Interviewer: How does a small helical binder cover exposed hydrophobic side chains while accommodating the polar groups among them? That is the problem at this site on a Jacalin-type lectin domain-containing protein from Paramecium.

The target sequence is: MEGKYLPIGKPQGDDFDDGMIDKISRVKIQYNKQNIVAIGIFYEQRQIYKCHNFCANSLSKFYFYVWEEEFVIEKDDYLQQVSGTYDGIYITSLQFVTYNGQSMHFKASCQGESFNIENYGDTFSSCSGSFDRNGLTSLAFKLMPLNWTDIERISNKILLLSYGHHYPQKYIPQFTQYLNYPLN

The starting 68-residue minibinder is: MSEKEEFKRLIIKARKSYPKDERVQEFLAWLEFAVENGILTVDQGQELLRIVKRYAKWQEEKEKEKKR

Backbone model:
């Protein structure tokens, strides 16, 4: 079995499963004051957008403002961490963090227990979960392993952030030079 | 034992675990150099080490599947 299943919450309501292993390039989230109510995922290689919500016609109009925000993951960057809060029924906040340190936090009520899922050498893919009429009740991702090109992109960015924009890219692939060059 | 010394032990173990992958070996040597000389923090080094070990394990699993 490819990729790991990282479930949050308990399935309730209508299930969804994107059913593909591909890099996530955008995350669109709708939320109200209480809960996460919609999730949309763009998959990079397939150029496919999958959007999931429950019909919010009956509730959001009367009690809550609905916000929509989008987190764009750069071409040379990858989701590393998903965190948030779960109140025992609904996911009430979500945060996504990339290997390069970019993040976005979607704050609904933020009620309940915190969860945090990190990975090292994989990225999140294939989103699945469930909604009922009040919000997202479960969420899961399969993992997709990074290839060598992806690792080079991540390591180059970490090194650049350590030394700023003055560090030449050629030094990262020249490991032998570093081993033979005395410092301090 | 200091954090740098523990990191160095982890690097030595990783180099012994994946002897056939030349790119992994070169990356591990660079990683040891970078942490030893303060180019990277120990935490950054450990993160990259976990990433490379995951990649190397995947490559070994793919190699075993090819021989079947």
């Amino acid at each position: 079995m490819e990729g790991k299943y990282l479930p949050i919450g308990k399935p309730q309501g209508d299930d969804f499963d994107d059913g593909m292993i591909d890099k996530i390039s955008r995350v669109k989230i709708q939320y109200n004051k209480q809960n996460i109510v919609a999730i949309g995922i763009f998959y990079e290689q397939r150029q496919i957008y999958k959007c999931h919500n429950f019909c919010a016609n009956s509730l959001s109009k009367f009690y809550f403002y609905v916000w929509e925000e989008e987190f764009v993951i750069e071409k040379d960057d990858y989701l590393q961490q998903v965190s948030g809060t779960y109140d025992g029924i609904y996911i009430t906040s979500l945060q996504f963090v990339t290997y390069n340190g970019q993040s976005m936090h979607f704050k609904a009520s933020c009620q309940g227990e915190s969860f945090n899922i990190e990975n090292y050498g994989d990225t999140f893919s294939s989103c699945s979960g469930s909604f009922d009429r009040n919000g997202l009740t479960s969420l899961a991702f399969k993992l997709m392993p990074l290839n060598w090109t992806d690792i080079e992109r991540i390591s180059n960015k970490i090194l650049l952030l350590s030394y700023g924009h003055h560090y030449p890219q050629k030094y990262i692939p020249q490991f032998t030079q570093y081993l033979n060059y005395p410092l301090n | 034992m200091s954090e740098k010394e523990e990191f160095k032990r982890l690097i030595i173990k990783a180099r012994k675990s994946y002897p056939k992958d030349e790119r992994v070996q070169e990356f591990l040597a660079w990683l040891e150099f970078a942490v030893e000389n303060g180019i990277l923090t120990v935490d950054q080094g450990q993160e990259l080490l976990r990433i490379v070990k995951r990649y190397a394990k995947w490559q070994e699993e793919k190699e075993k599947e090819k021989k079947r």

Designer: All structures and outcomes here are computed, not measured at the bench. The binder's second and third helices lie against a helical stretch of the target that presents Trp148, Ile151, Ile158 and Leu159. The third also reaches the target's Tyr99, Tyr120 and acidic Asp122.

Interviewer: The first round is Glu26Ser, in the binder's second helix. What happens?

Designer: Predicted affinity stays about level. Glutamate has no steady partner, while the smaller serine touches the target's Tyr178, and the binder's Phe33 picks up the target's Tyr181. These additions bring no evident benefit, so the starting design stays.

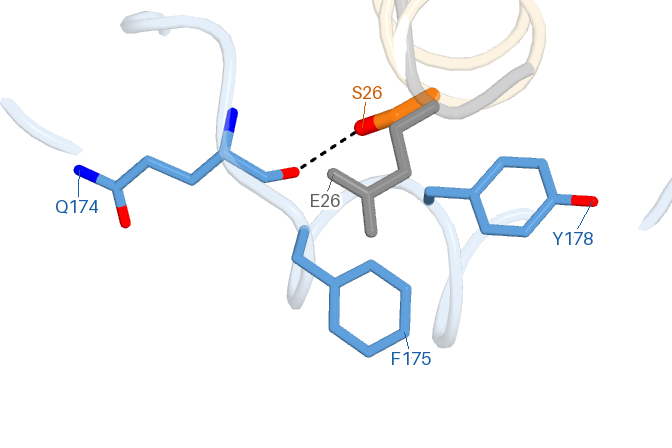
Glu26Ser near the target's Phe175 and Tyr178, with the old side chain gray, the new one orange and target residues blue. These views use one predicted model apiece and draw its polar contacts as dashes; the text follows the consensus of the predictions, so the two can differ.

Interviewer: What about Glu47Trp, in the third helix?

Designer: It is predicted to be harmless, but no real help. Glutamate only grazes the target's Gln80 and Tyr99, whereas tryptophan lies against both and also reaches Tyr120, Ile154 and Ile158. A large ring looks suited to that mostly hydrophobic patch, so the contacts leave the flat result unexplained. Glutamate remains.

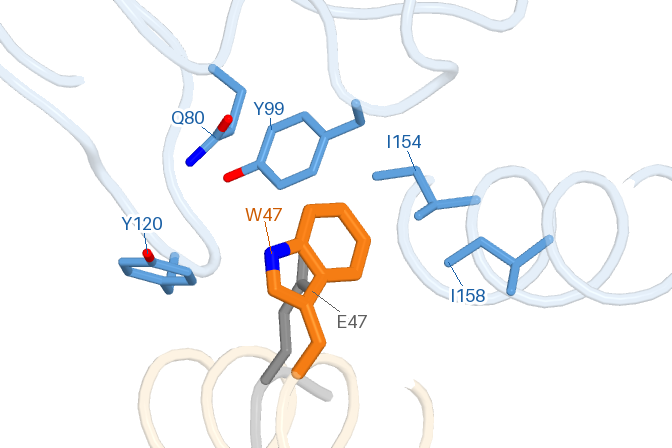
Glu47Trp with the target's Gln80, Tyr99, Tyr120, Ile154 and Ile158.

Interviewer: And Arg54His, further along that helix?

Designer: The complex is predicted to be about as stable as before. Arginine rests on the target's Gly121 and Asp122, forming a salt bridge with the latter. Histidine keeps both neighbors, adds Tyr120 and hydrogen-bonds to Asp122 instead. Either kind of polar partner seems to serve the aspartate, and arginine stays.

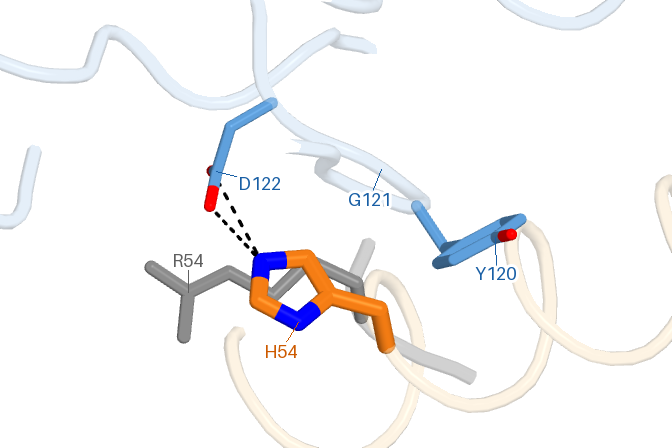
Arg54His beside the target's Tyr120, Gly121 and Asp122.

Interviewer: How does Ile39Ala fare, in the loop between those helices?

Designer: Predicted affinity hardly moves. Alanine touches the target's Tyr163 just as isoleucine does, which suggests that this contact needs little bulk. The substitution is not kept.

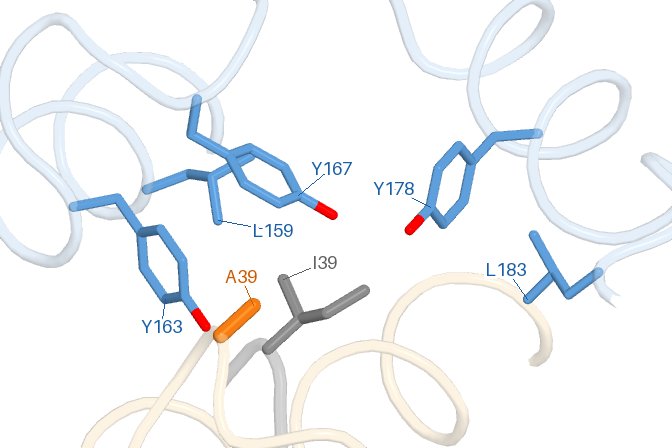
Ile39Ala with target residues including Leu159, Tyr163 and Tyr167.

Interviewer: What does Trp58Ile do, late in the third helix?

Designer: It is predicted to stabilize the complex, and this becomes the best design so far. Both side chains sit against the target's Pro145, so the contacts alone don't explain the gain. A compact aliphatic group may fit the proline ring more easily than a broad indole does. Ile58 is carried forward.

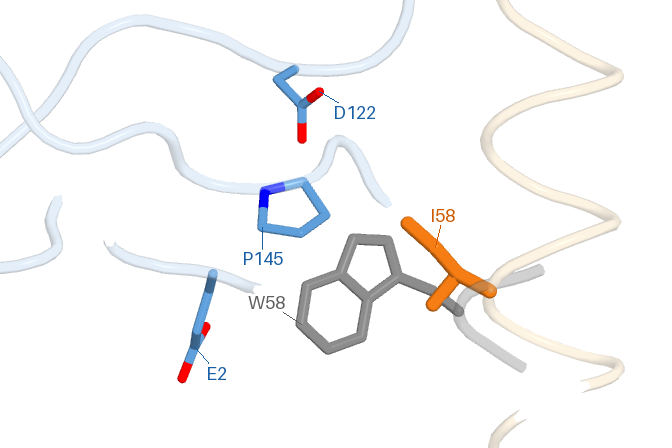
Trp58Ile near the target's Glu2, Asp122 and Pro145.

Interviewer: On that new background, what comes of Phe33Ile in the second helix?

Designer: The prediction is essentially neutral. Phenylalanine leans on the target's Tyr178, while isoleucine merely brushes Thr176 and Asn180. Elsewhere, the binder's Val52 gains the target's Trp148, and the binder's Phe27 loses the target's Ile151. The aromatic pairing appears dispensable, though Phe33 stays.

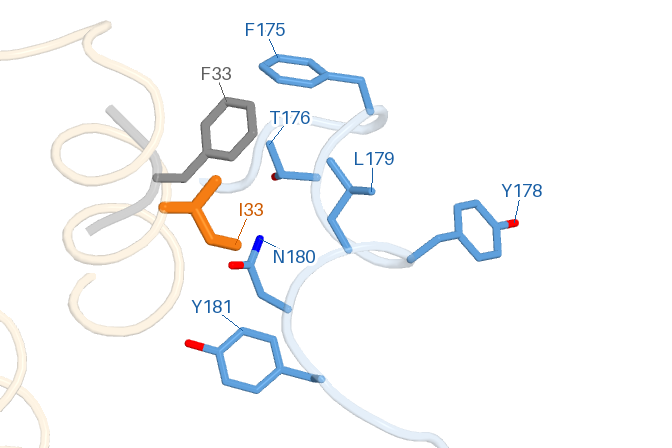
Phe33Ile with target residues including Thr176, Tyr178 and Asn180.

Interviewer: And Glu61Asn, toward the binder's C-terminus?

Designer: It is predicted to be harmless, and is not adopted. Neither residue has a lasting contact with the target, so removing the charge probably changes little at the interface.

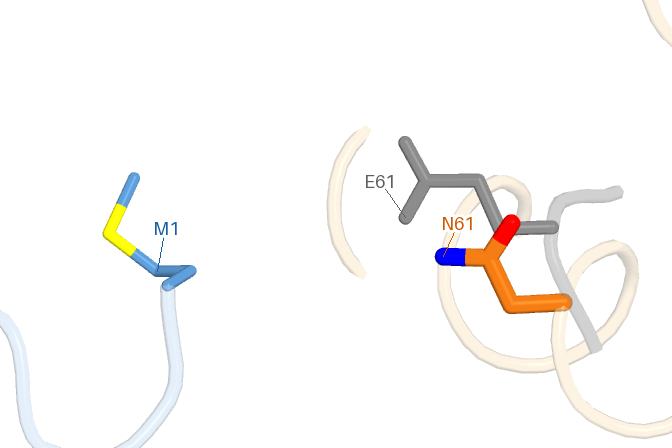
Glu61Asn near the target's Met1.

Interviewer: What about Val24Tyr, early in the second helix?

Designer: Predicted affinity falls sharply. Valine only just reaches the target's Trp148, and with tyrosine the binder has no reliably modelled placement. The large phenolic ring may crowd that tryptophan or disturb the binder's own packing, but this is inference. Valine is retained.

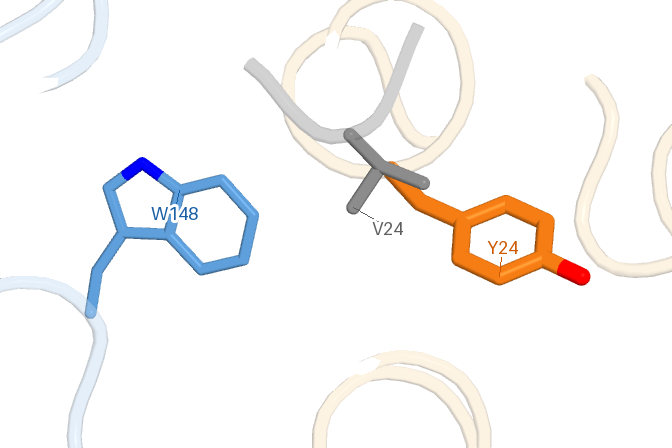
Val24Tyr beside the target's Trp148.

Interviewer: How does Trp30Leu turn out, in the same helix?

Designer: It is predicted to destabilize the complex severely. Tryptophan covers the target's Leu159, while the leucine variant yields no trustworthy arrangement of the two chains. Leucine is also hydrophobic, so the ring's size and flat shape are probably what matter. Trp30 stays.

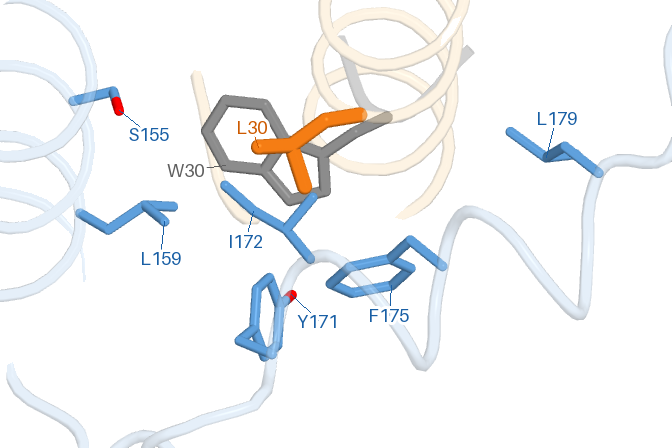
Trp30Leu, with the variant laid onto the earlier design's pose, near target residues including Ser155, Leu159 and Phe175.

Interviewer: What happens with Ile12Lys, in the first helix?

Designer: Predicted affinity is about the same. Neither side chain steadily engages the target, which may be why a charge can replace a hydrophobic group here. Isoleucine remains.

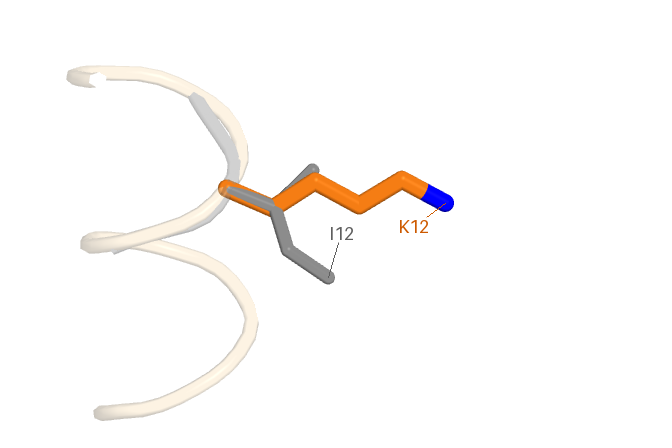
Ile12Lys, with the old binder laid onto the new pose and no target residue close enough to draw.

Interviewer: And Pro19Ser, in the loop after that helix?

Designer: This is predicted to make no real difference, so it is set aside. Serine allows more backbone freedom than proline, but neither holds a contact with the target.

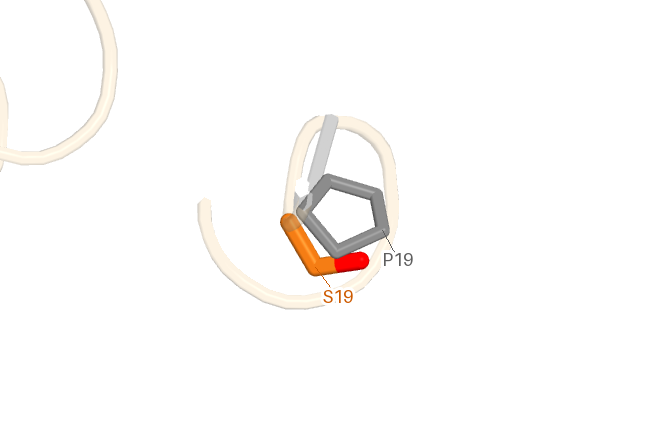
Pro19Ser, with the old binder laid onto the new pose and no target residue within drawing range.

Interviewer: Returning to the second helix, what does Phe33Thr do?

Designer: It is predicted to be harmless. The small, polar threonine gives up phenylalanine's contact with the target's Tyr178 and finds no steady replacement. Together with the isoleucine result, that suggests this position contributes little. Phenylalanine stays.

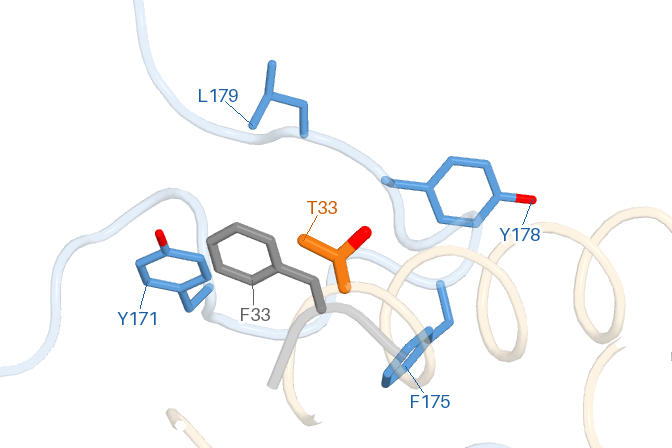
Phe33Thr near the target's Tyr171, Phe175, Tyr178 and Leu179.

Interviewer: And Ile39Leu, back in the loop?

Designer: The substitution leaves predicted affinity roughly where it was, and is not kept. Leucine meets the target's Tyr163, as isoleucine and alanine do, so this spot seems indifferent to aliphatic size and branching.

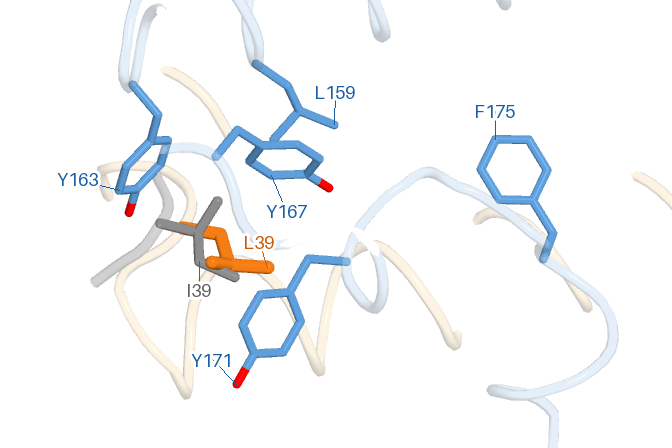
Ile39Leu with target residues including Leu159, Tyr163 and Tyr167.

Interviewer: What comes of Phe27Trp, in the second helix?

Designer: It is predicted to be very harmful. Phenylalanine nestles against the target's Trp148, Ile151 and Ser155, but with tryptophan no dependable binding geometry emerges. The space plausibly fits a single ring and cannot take the larger indole. Phe27 is retained.

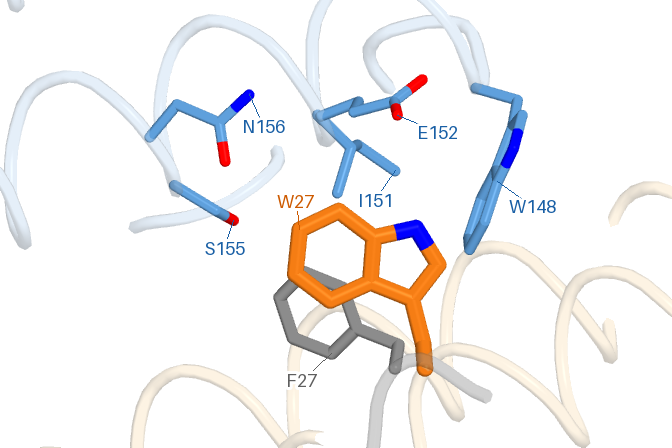
Phe27Trp with target residues including Trp148, Ile151 and Ser155.

Interviewer: How does Glu47Phe fare, in the third helix?

Designer: Predicted affinity rises, making this the best design so far. In the design carrying Ile58, glutamate touches only the target's Tyr120. Phenylalanine keeps that contact and adds Gln80, Tyr99 and Ile158, plausibly burying hydrophobic surface that suits a carboxylate poorly. Yet tryptophan reaches the same residues without a predicted gain, so coverage cannot be the whole reason. The smaller ring may fit better, although the two rounds also differ at binder position 58. Phe47 is carried forward.

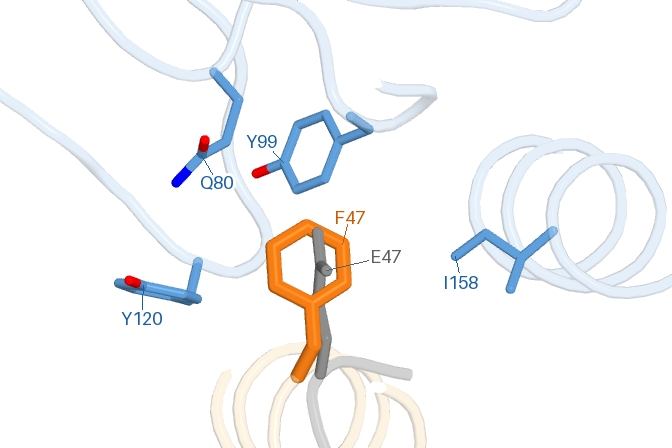
Glu47Phe with the target's Gln80, Tyr99, Tyr120 and Ile158.

Interviewer: And Glu32Tyr, in the second helix?

Designer: Little changes in the predicted stability of the complex. Glutamate has no steady partner, while tyrosine meets the target's Tyr181. The binder's Ile12 also gains the target's Leu183 and Asn184, and the binder's Glu26 gains the target's Thr176. Contacts with this end of the target again seem to add little, and glutamate stays.

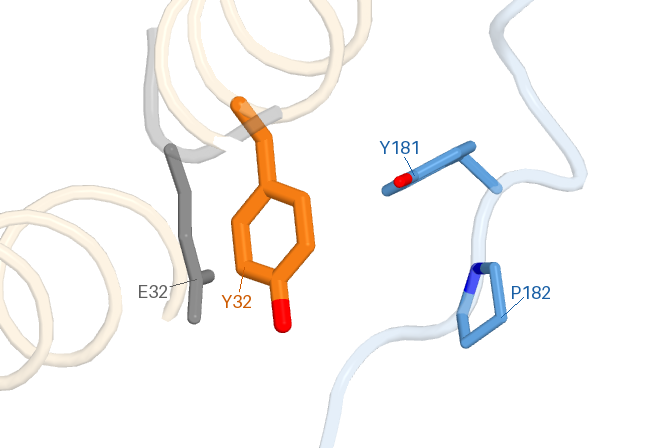
Glu32Tyr beside the target's Tyr181 and Pro182.

Interviewer: Which design comes out best overall?

Designer: The one carrying Glu47Phe/Trp58Ile. Its predicted affinity is far above that of the start, and its interface is modelled with confidence.

Its sequence is: MSEKEEFKRLIIKARKSYPKDERVQEFLAWLEFAVENGILTVDQGQFLLRIVKRYAKIQEEKEKEKKR

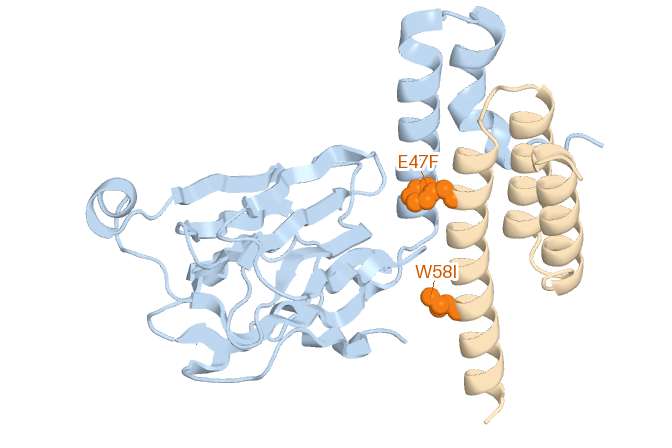
The whole final complex, with the target pale blue, the binder pale orange and the side chains that differ from the start as orange spheres.

Interviewer: So what does this target want from a binder?

Designer: The predictions favor hydrophobic side chains of the proper size. That means phenylalanine at binder position 27 against the target's Trp148 and Ile151, tryptophan at 30 over Leu159, phenylalanine at 47 among Tyr99, Tyr120 and Ile158, and compact isoleucine at 58 on Pro145. Position 54 can meet the target's Asp122 with arginine or histidine.

The binder's Leu48, Ile51 and Tyr55 add hydrophobic packing, and its Gln44 hydrogen-bonds to the target's Ser162, though no round tests them. Binder position 39 accepts varied aliphatic residues, perhaps because its backbone supplies a hydrogen bond to the target's Tyr163 in the final model.

The predictions argue against enlarging the binder's Val24 to tyrosine or Phe27 to tryptophan, and against shrinking Trp30 to leucine. They give little reason to chase extra contacts along the target's C-terminal stretch.